# Nanobody mutations against a sponge death domain-containing protein

The binder covers a mostly helical surface on the death domain-containing protein of *Amphimedon queenslandica*, where exposed nonpolar side chains lie among charged and polar ones. All structures and binding outcomes here are computed, and none is measured.

Target sequence: MDGKPDMPDLLDWLQELVDWQTFALFLPKMEKHFVAIIDKNKVGDIPAQKIAMYDKWLRVCPEANWGHVIKALEKAKEEELVKKVKKKLGVMESVDESTGMKKL

Starting nanobody (VHH): QVQLQESGGGLVQPGGSLRLSCAASGDFDSAYAVGWYRQAPGHQRELVAVKFSDGGPYYTESVKGRFTISRDNARKMVYLQMNSLKPEDTAVYYCNAFELPDSDTGFEMYSYWGQGTQVTVSS

This is the structural model for those sequences.
């Protein structure tokens, strides 16, 4: 969870994220007006908005890490994406097979 | 301002290959990212591949290992090499150039699209 996200992994691991606005508001250093301006640009072009949002976050938050991503996803109620990101990082708290068993 | 024109689409058998080309005109060199989207009938347009100006490429999961994006700034070209094609790759493919502000205080995003080229993978 201390790993630094990059653009390819953000785009890939969060591919199913549609409500990027709510997620972005829970990222550290992401101010409301950053999100509002990006949201108004290219309405309906969600991949472009996500690229702009990730780029802004990584520039304003040099300490960005996957823990920040997971926490923001949790706050945004993106439970399936939380599971996906944890699985990609090797944190084995998946609920679809081992119902409640942790793997480290 | 950038104008984009795709070419190289066509009909191909499963397992075959195609190389899509995208010719750019205008201020292509300043694009933050260039990429390819695709849209199948009845589906929303989806991102396929992106090449960032200073980063590694992104590929959607279903095309990893099969597709390769490249960019030739001297020729103002973007390419998508598509290998091991499958019927689910059938779609109209769109070239895209994406610009972000060159300063931390700007937020204007500009997106430029080609007209699309049809790729059909069918036996």
């Amino acid at each position: 969870m201390d790993g630094k996200p990059d653009m390819p992994d953000l785009l890939d691991w969060l591919q199913e994220l549609v409500d990027w606005q709510t997620f972005a508001l829970f990222l550290p250093k992401m101010e409301k007006h950053f999100v509002a301006i990006i949201d108004k640009n290219k309405v309906g072009d969600i991949p472009a908005q996500k690229i702009a949002m990730y780029d802004k976050w990584l520039r304003v938050c040099p300490e960005a890490n996957w823990g920040h991503v997971i926490k923001a996803l949790e706050k945004a109620k993106e439970e399936e994406l939380v599971k996906k990101v944890k699985k990609k990082l090797g944190v084995m708290e998946s609920v679809d097979e081992s119902t409640g068993m942790k793997k480290l | 301002q950038v104008q984009l024109q795709e070419s190289g689409g066509g009909l191909v058998q499963p397992g075959g290959s195609l190389r899509l080309s995208c010719a750019a005109s205008g201020d292509f060199d300043s694009a933050y990212a260039v990429g390819w989207y695709r849209q199948a009938p009845g589906h929303q347009r989806e991102l396929v591949a992106v090449k960032f100006s200073d980063g590694g490429p992104y590929y959607t999961e279903s095309v990893k290992g099969r597709f390769t994006i490249s960019r030739d700034n001297a020729r103002k070209m973007v390419y998508l090499q598509m290998n091991s094609l499958k019927p689910e790759d059938t779609a109209v493919y769109y070239c895209n150039a994406f610009e972000l502000p060159d300063s931390d205080t700007g937020f204007e995003m500009y997106s430029y699209w080609g007209q699309g080229t049809q790729v059909t993978v069918s036996s």

Numbering is sequential along each chain and follows no antibody scheme. Initially, CDR2 covers target M7, L11, D12 and Q15, CDR1 meets I51 and D55, and CDR3 spreads from I37 to K56. Each step mutates the reference, the best design so far, and is compared with it.

## Step 1: L100I

L100I in CDR3 is predicted to be neutral. Leucine lies against target A52 and D55, while isoleucine keeps only D55, and binder S111 leaves target K42. These losses seem to cost little. The starting design remains the reference.

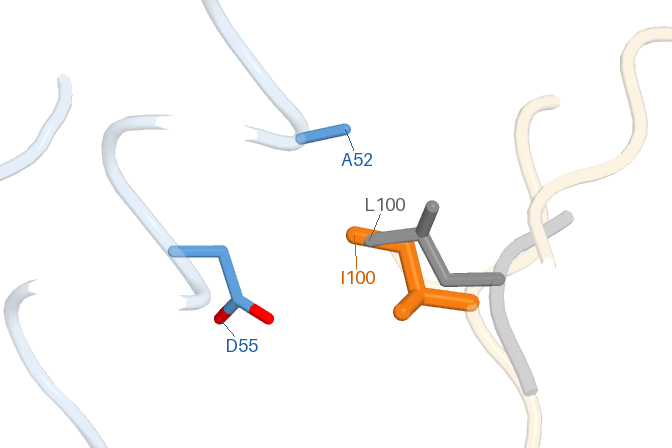
L100I beside target A52 and D55, with the old side chain gray, the new one orange and target residues blue. Here and below, any dashes link polar atoms that lie close in one sampled model; the description keeps to bonds found in a majority of the models.

## Step 2: S111Q

S111Q in CDR3 is predicted to improve binding and is carried forward. Serine rests on target K42, whereas the longer glutamine only grazes D45 and A48. Elsewhere, binder F52 gains target P8, binder M109 trades target I38 and N41 for A48, and binder Y32 loses target I51. These mixed changes do not clearly explain the gain.

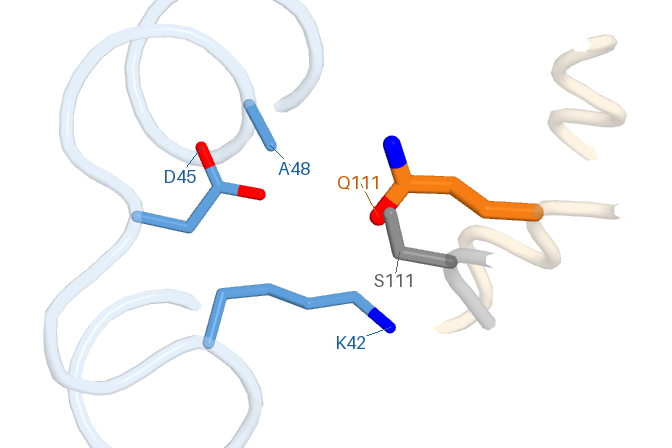
S111Q with target K42, D45 and A48.

## Step 3: Y58F+F98L

Y58F+F98L is predicted to be tolerated, leaving the reference unchanged. In CDR2, F58 retains tyrosine's packing against target L11 and D12 and adds Q15. In CDR3, L98 meets target I51 as phenylalanine does. Binder M109 also picks up target N41 and A52. Both replacements appear to preserve enough nonpolar contact.

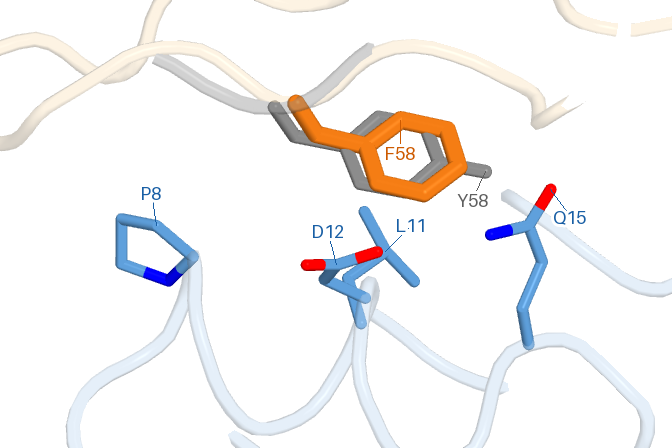
Y58F with target P8, L11, D12 and Q15.

## Step 4: Y58F

Y58F alone is predicted to be neutral and is not kept. The ring again covers target L11 and D12 and gains Q15, suggesting that the tyrosine hydroxyl contributes little in this reference.

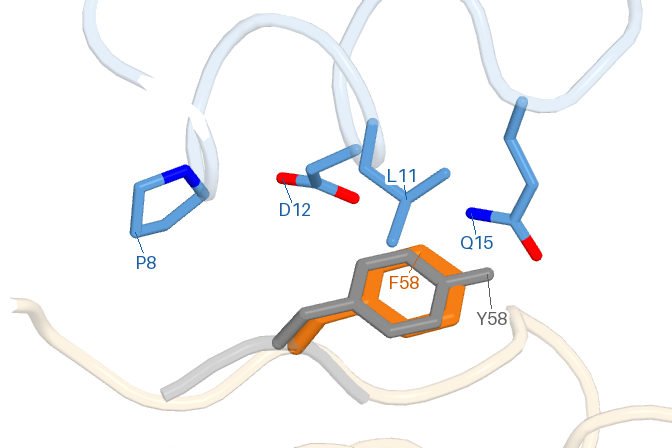
Y58F beside target P8, L11, D12 and Q15.

## Step 5: F52L+M109F

F52L+M109F is expected to give a weaker binder and is dropped. In CDR2, L52 holds target M7 and P8 but loses L11. In CDR3, F109 keeps target K42 and A48, adds N41, Q49 and A52, and forms a backbone hydrogen bond to N41. The added contacts bring no net benefit, though neither mutation can be blamed separately.

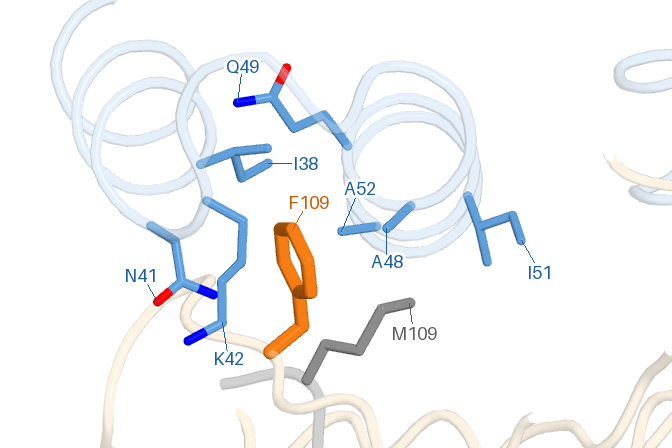
M109F amid target residues including N41, K42, A48, Q49 and A52.

## Step 6: Y32S+Y58S

Y32S+Y58S is predicted to be neutral, so the reference stands. In CDR1, S32 gives up tyrosine's packing and hydrogen bond with target D55. S58 touches target P8 and L11 instead of L11 and D12. A new backbone hydrogen bond from binder Y59 to target Q15 may help offset the missing rings.

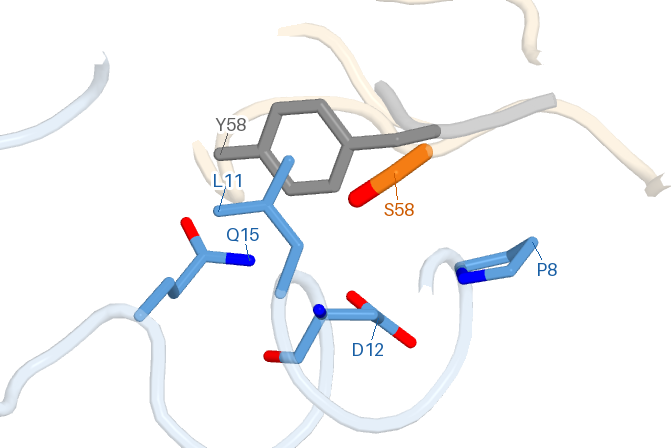
Y58S with target P8, L11, D12 and Q15.

## Step 7: P57T+F107Y

P57T+F107Y is predicted to be beneficial, and both mutations enter the reference. CDR2 position 57 only brushes target P8 before and after. In CDR3, F107 lies on target I37, whereas Y107 meets I38, D55, K56 and R59 and hydrogen-bonds to D55 and R59. A hydroxyl plausibly suits this charged patch, but the step isolates neither mutation.

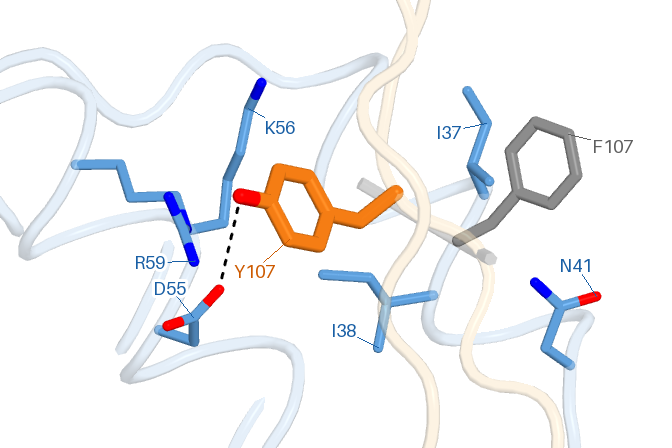
F107Y with target I37, I38, N41, D55, K56 and R59.

## Step 8: F52I

F52I is predicted to impair binding, and F52 stays. Phenylalanine spans target M7, P8 and L11, while isoleucine reaches only M7. Binder Y37 also loses its hydrogen bond to target D45. A shorter, branched side chain probably covers this nonpolar patch less well than a broad ring.

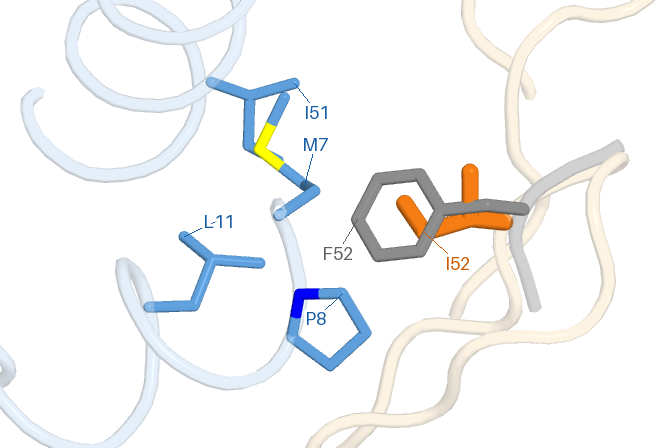
F52I with target M7, P8, L11 and I51.

## Step 9: G55S

G55S in CDR2 is predicted to be tolerated, without displacing the reference. Neither residue makes lasting contact with the target. The bond from binder Y37 to target D45 disappears here too, so its loss alone is unlikely to explain the F52I result.

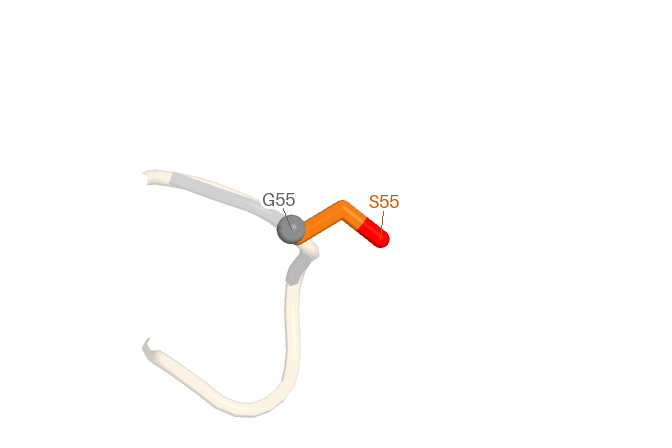
G55S, with no target residue near enough to be drawn.

## Step 10: L100F

L100F is predicted to be advantageous and joins the reference. Where leucine touches target A52 and D55, phenylalanine reaches M7, I51 and D55. Binder Y37 gains packing with target D45, and binder E108 with target I37. Binder Y32 leaves target D55, and binder F52 leaves target L11. Bridging nonpolar M7 and I51 with a ring likely outweighs those losses.

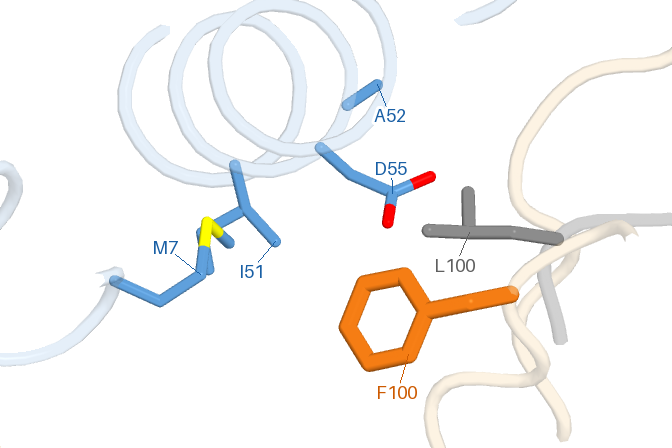
L100F with target M7, I51, A52 and D55.

## Step 11: F98L

F98L is predicted to be deleterious and is not retained. Either residue touches target I51, but binder Y58 loses packing with target Q15, binder E61 loses its backbone bond there, and binder E108 leaves target I37. Binder Y32 regains target I51 and D55. Since leucine is tolerated in step 3, its cost seems to depend on the surrounding residues.

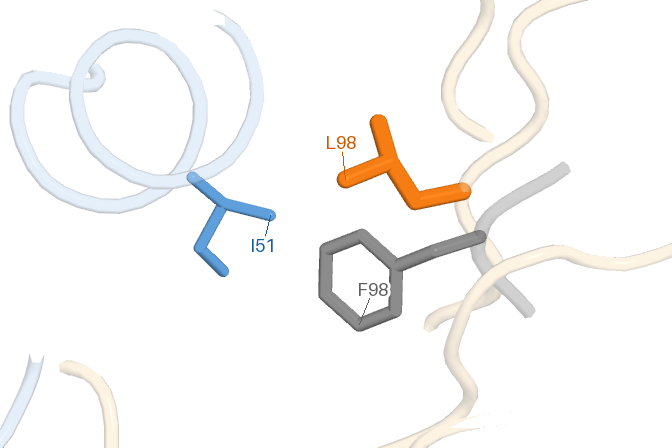
F98L beside target I51.

## Step 12: Y107T

Y107T is predicted to be neutral, and the reference keeps tyrosine. By now Y107 only skims target K56, and threonine only skims I37. The hydrogen bonds seen in step 7 are already absent, which may be why the ring is dispensable.

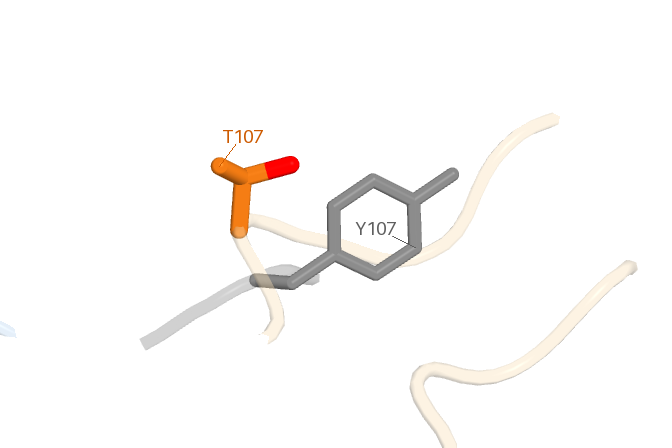
Y107T, with no target residue close enough to show.

## Step 13: Y58F

Y58F is predicted to be severely damaging on this reference and is discarded. Here Y58 lies against target L11, D12 and Q15 and hydrogen-bonds to Q15. Phenylalanine keeps only L11 and D12, and the pose shifts, with binder E108 leaving target I37 and binder M109 leaving target I51. The hydroxyl appears to matter when it anchors Q15, a bond not seen in the reference for steps 3, 4 and 6.

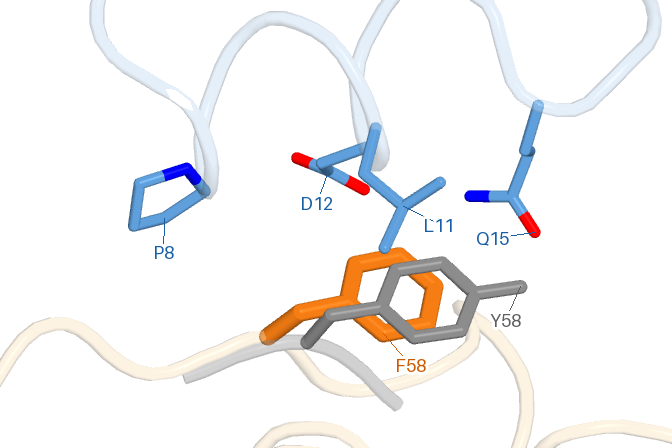
Y58F near target P8, L11, D12 and Q15.

## Step 14: F52M

With F52M, the nanobody is expected to be a weaker binder, so the reference holds. Methionine keeps target M7 but loses P8. Target Q15 also loses its packing with binder Y58 and its backbone bond with binder E61. As with isoleucine, hydrophobicity alone seems unable to replace the ring.

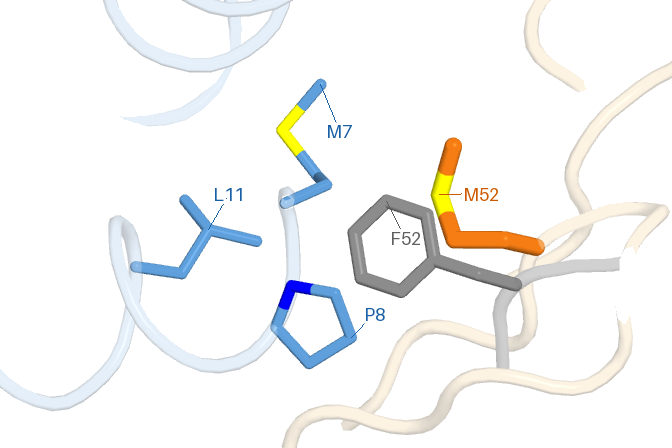
F52M with target M7, P8 and L11.

## Step 15: F100V+D102E

F100V+D102E is predicted to impair binding and is set aside. Valine loses target M7 and I51 and only grazes D55 and R59. Nearby in CDR3, E102 lacks the backbone hydrogen bond that D102 makes to target R59. Either loss could be responsible, and the return of binder Y32 to target D55 apparently does not compensate.

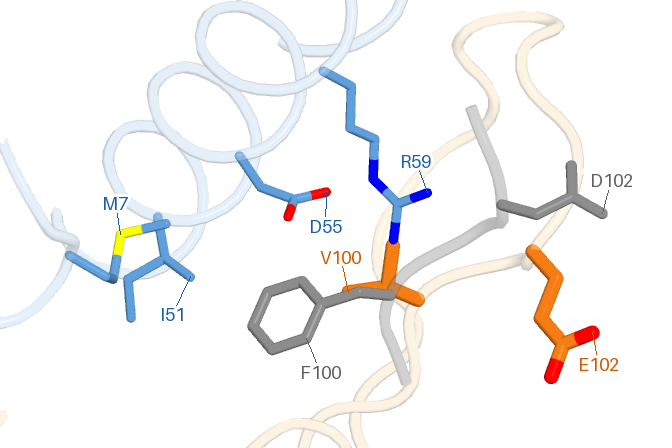
F100V+D102E with target M7, I51, D55 and R59.

## Step 16: V50R

V50R in CDR2 is predicted to be strongly deleterious, and V50 stays. Valine lightly touches target L11 and I51. The variant yields no reliable pose, so its contacts are unknown. A long, charged side chain probably fits poorly beside these nonpolar residues.

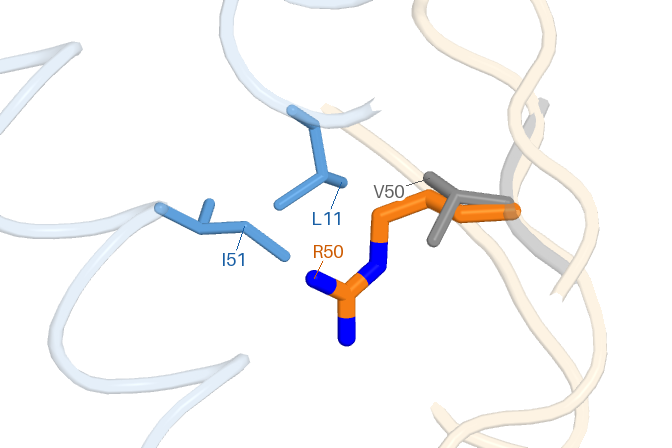
V50R laid onto the earlier design's pose, beside target L11 and I51.

## Step 17: F100K

F100K is predicted to be damaging and is not adopted. Lysine forms a salt bridge with target D55, but gives up M7 and I51 and brings its positive charge near R59. The ion pair seems too little to repay the lost packing and likely repulsion.

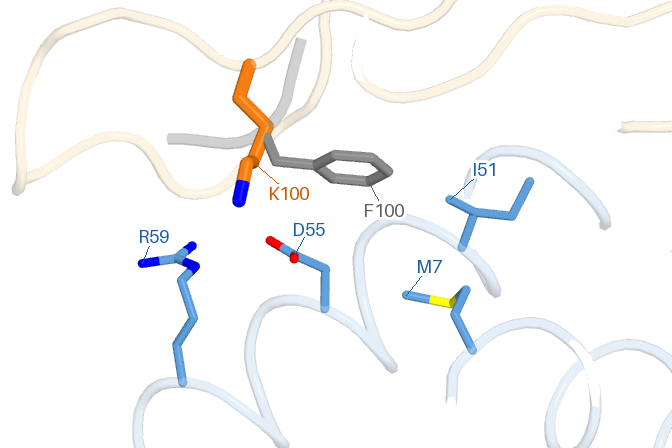
F100K with target M7, I51, D55 and R59.

## Final design: P57T+L100F+F107Y+S111Q

The best design is the reference established in step 10. It is expected to be a much stronger binder than the starting nanobody, although confidence in its modelled interface is only moderate.

Final sequence: QVQLQESGGGLVQPGGSLRLSCAASGDFDSAYAVGWYRQAPGHQRELVAVKFSDGGTYYTESVKGRFTISRDNARKMVYLQMNSLKPEDTAVYYCNAFEFPDSDTGYEMYQYWGQGTQVTVSS

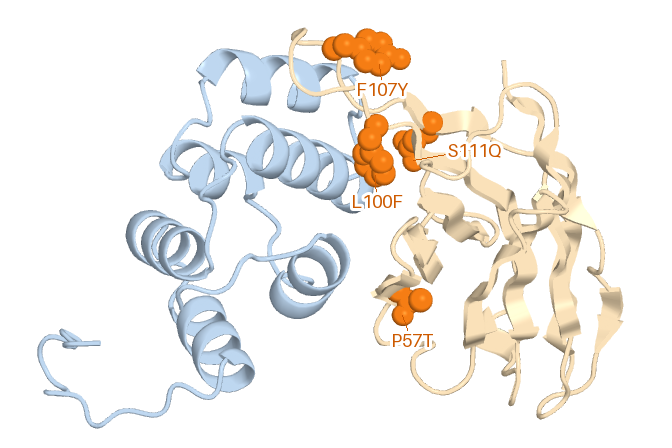
The whole final complex, with the target pale blue, the binder pale orange and side chains that differ from the start as orange spheres.

## What the predictions favor on this target

The predictions favor aromatic rings over the nonpolar patch: binder F52 on target M7 and P8, binder F98 on target I51, and binder F100 across target M7, I51 and D55. Binder position 58 does best with tyrosine in the final setting, where its ring covers target L11 and its hydroxyl can bond to Q15.

Around these, binder T60 and E61 hydrogen-bond to target Q15, binder K64 pairs with target D12, and binder E108 and M109 cover the surface around target N41 and K42, though none is tested alone. Glutamine is preferred to serine at binder position 111, for unclear reasons. Binder positions 55 and 107 accept the small polar residues tried.

The predictions argue against aliphatic replacements for binder F52, F98 or F100, against positive charge at binder positions 50 and 100, and against removing the Y58 hydroxyl while it holds target Q15. A mutation tolerated in one reference needs checking again in the next.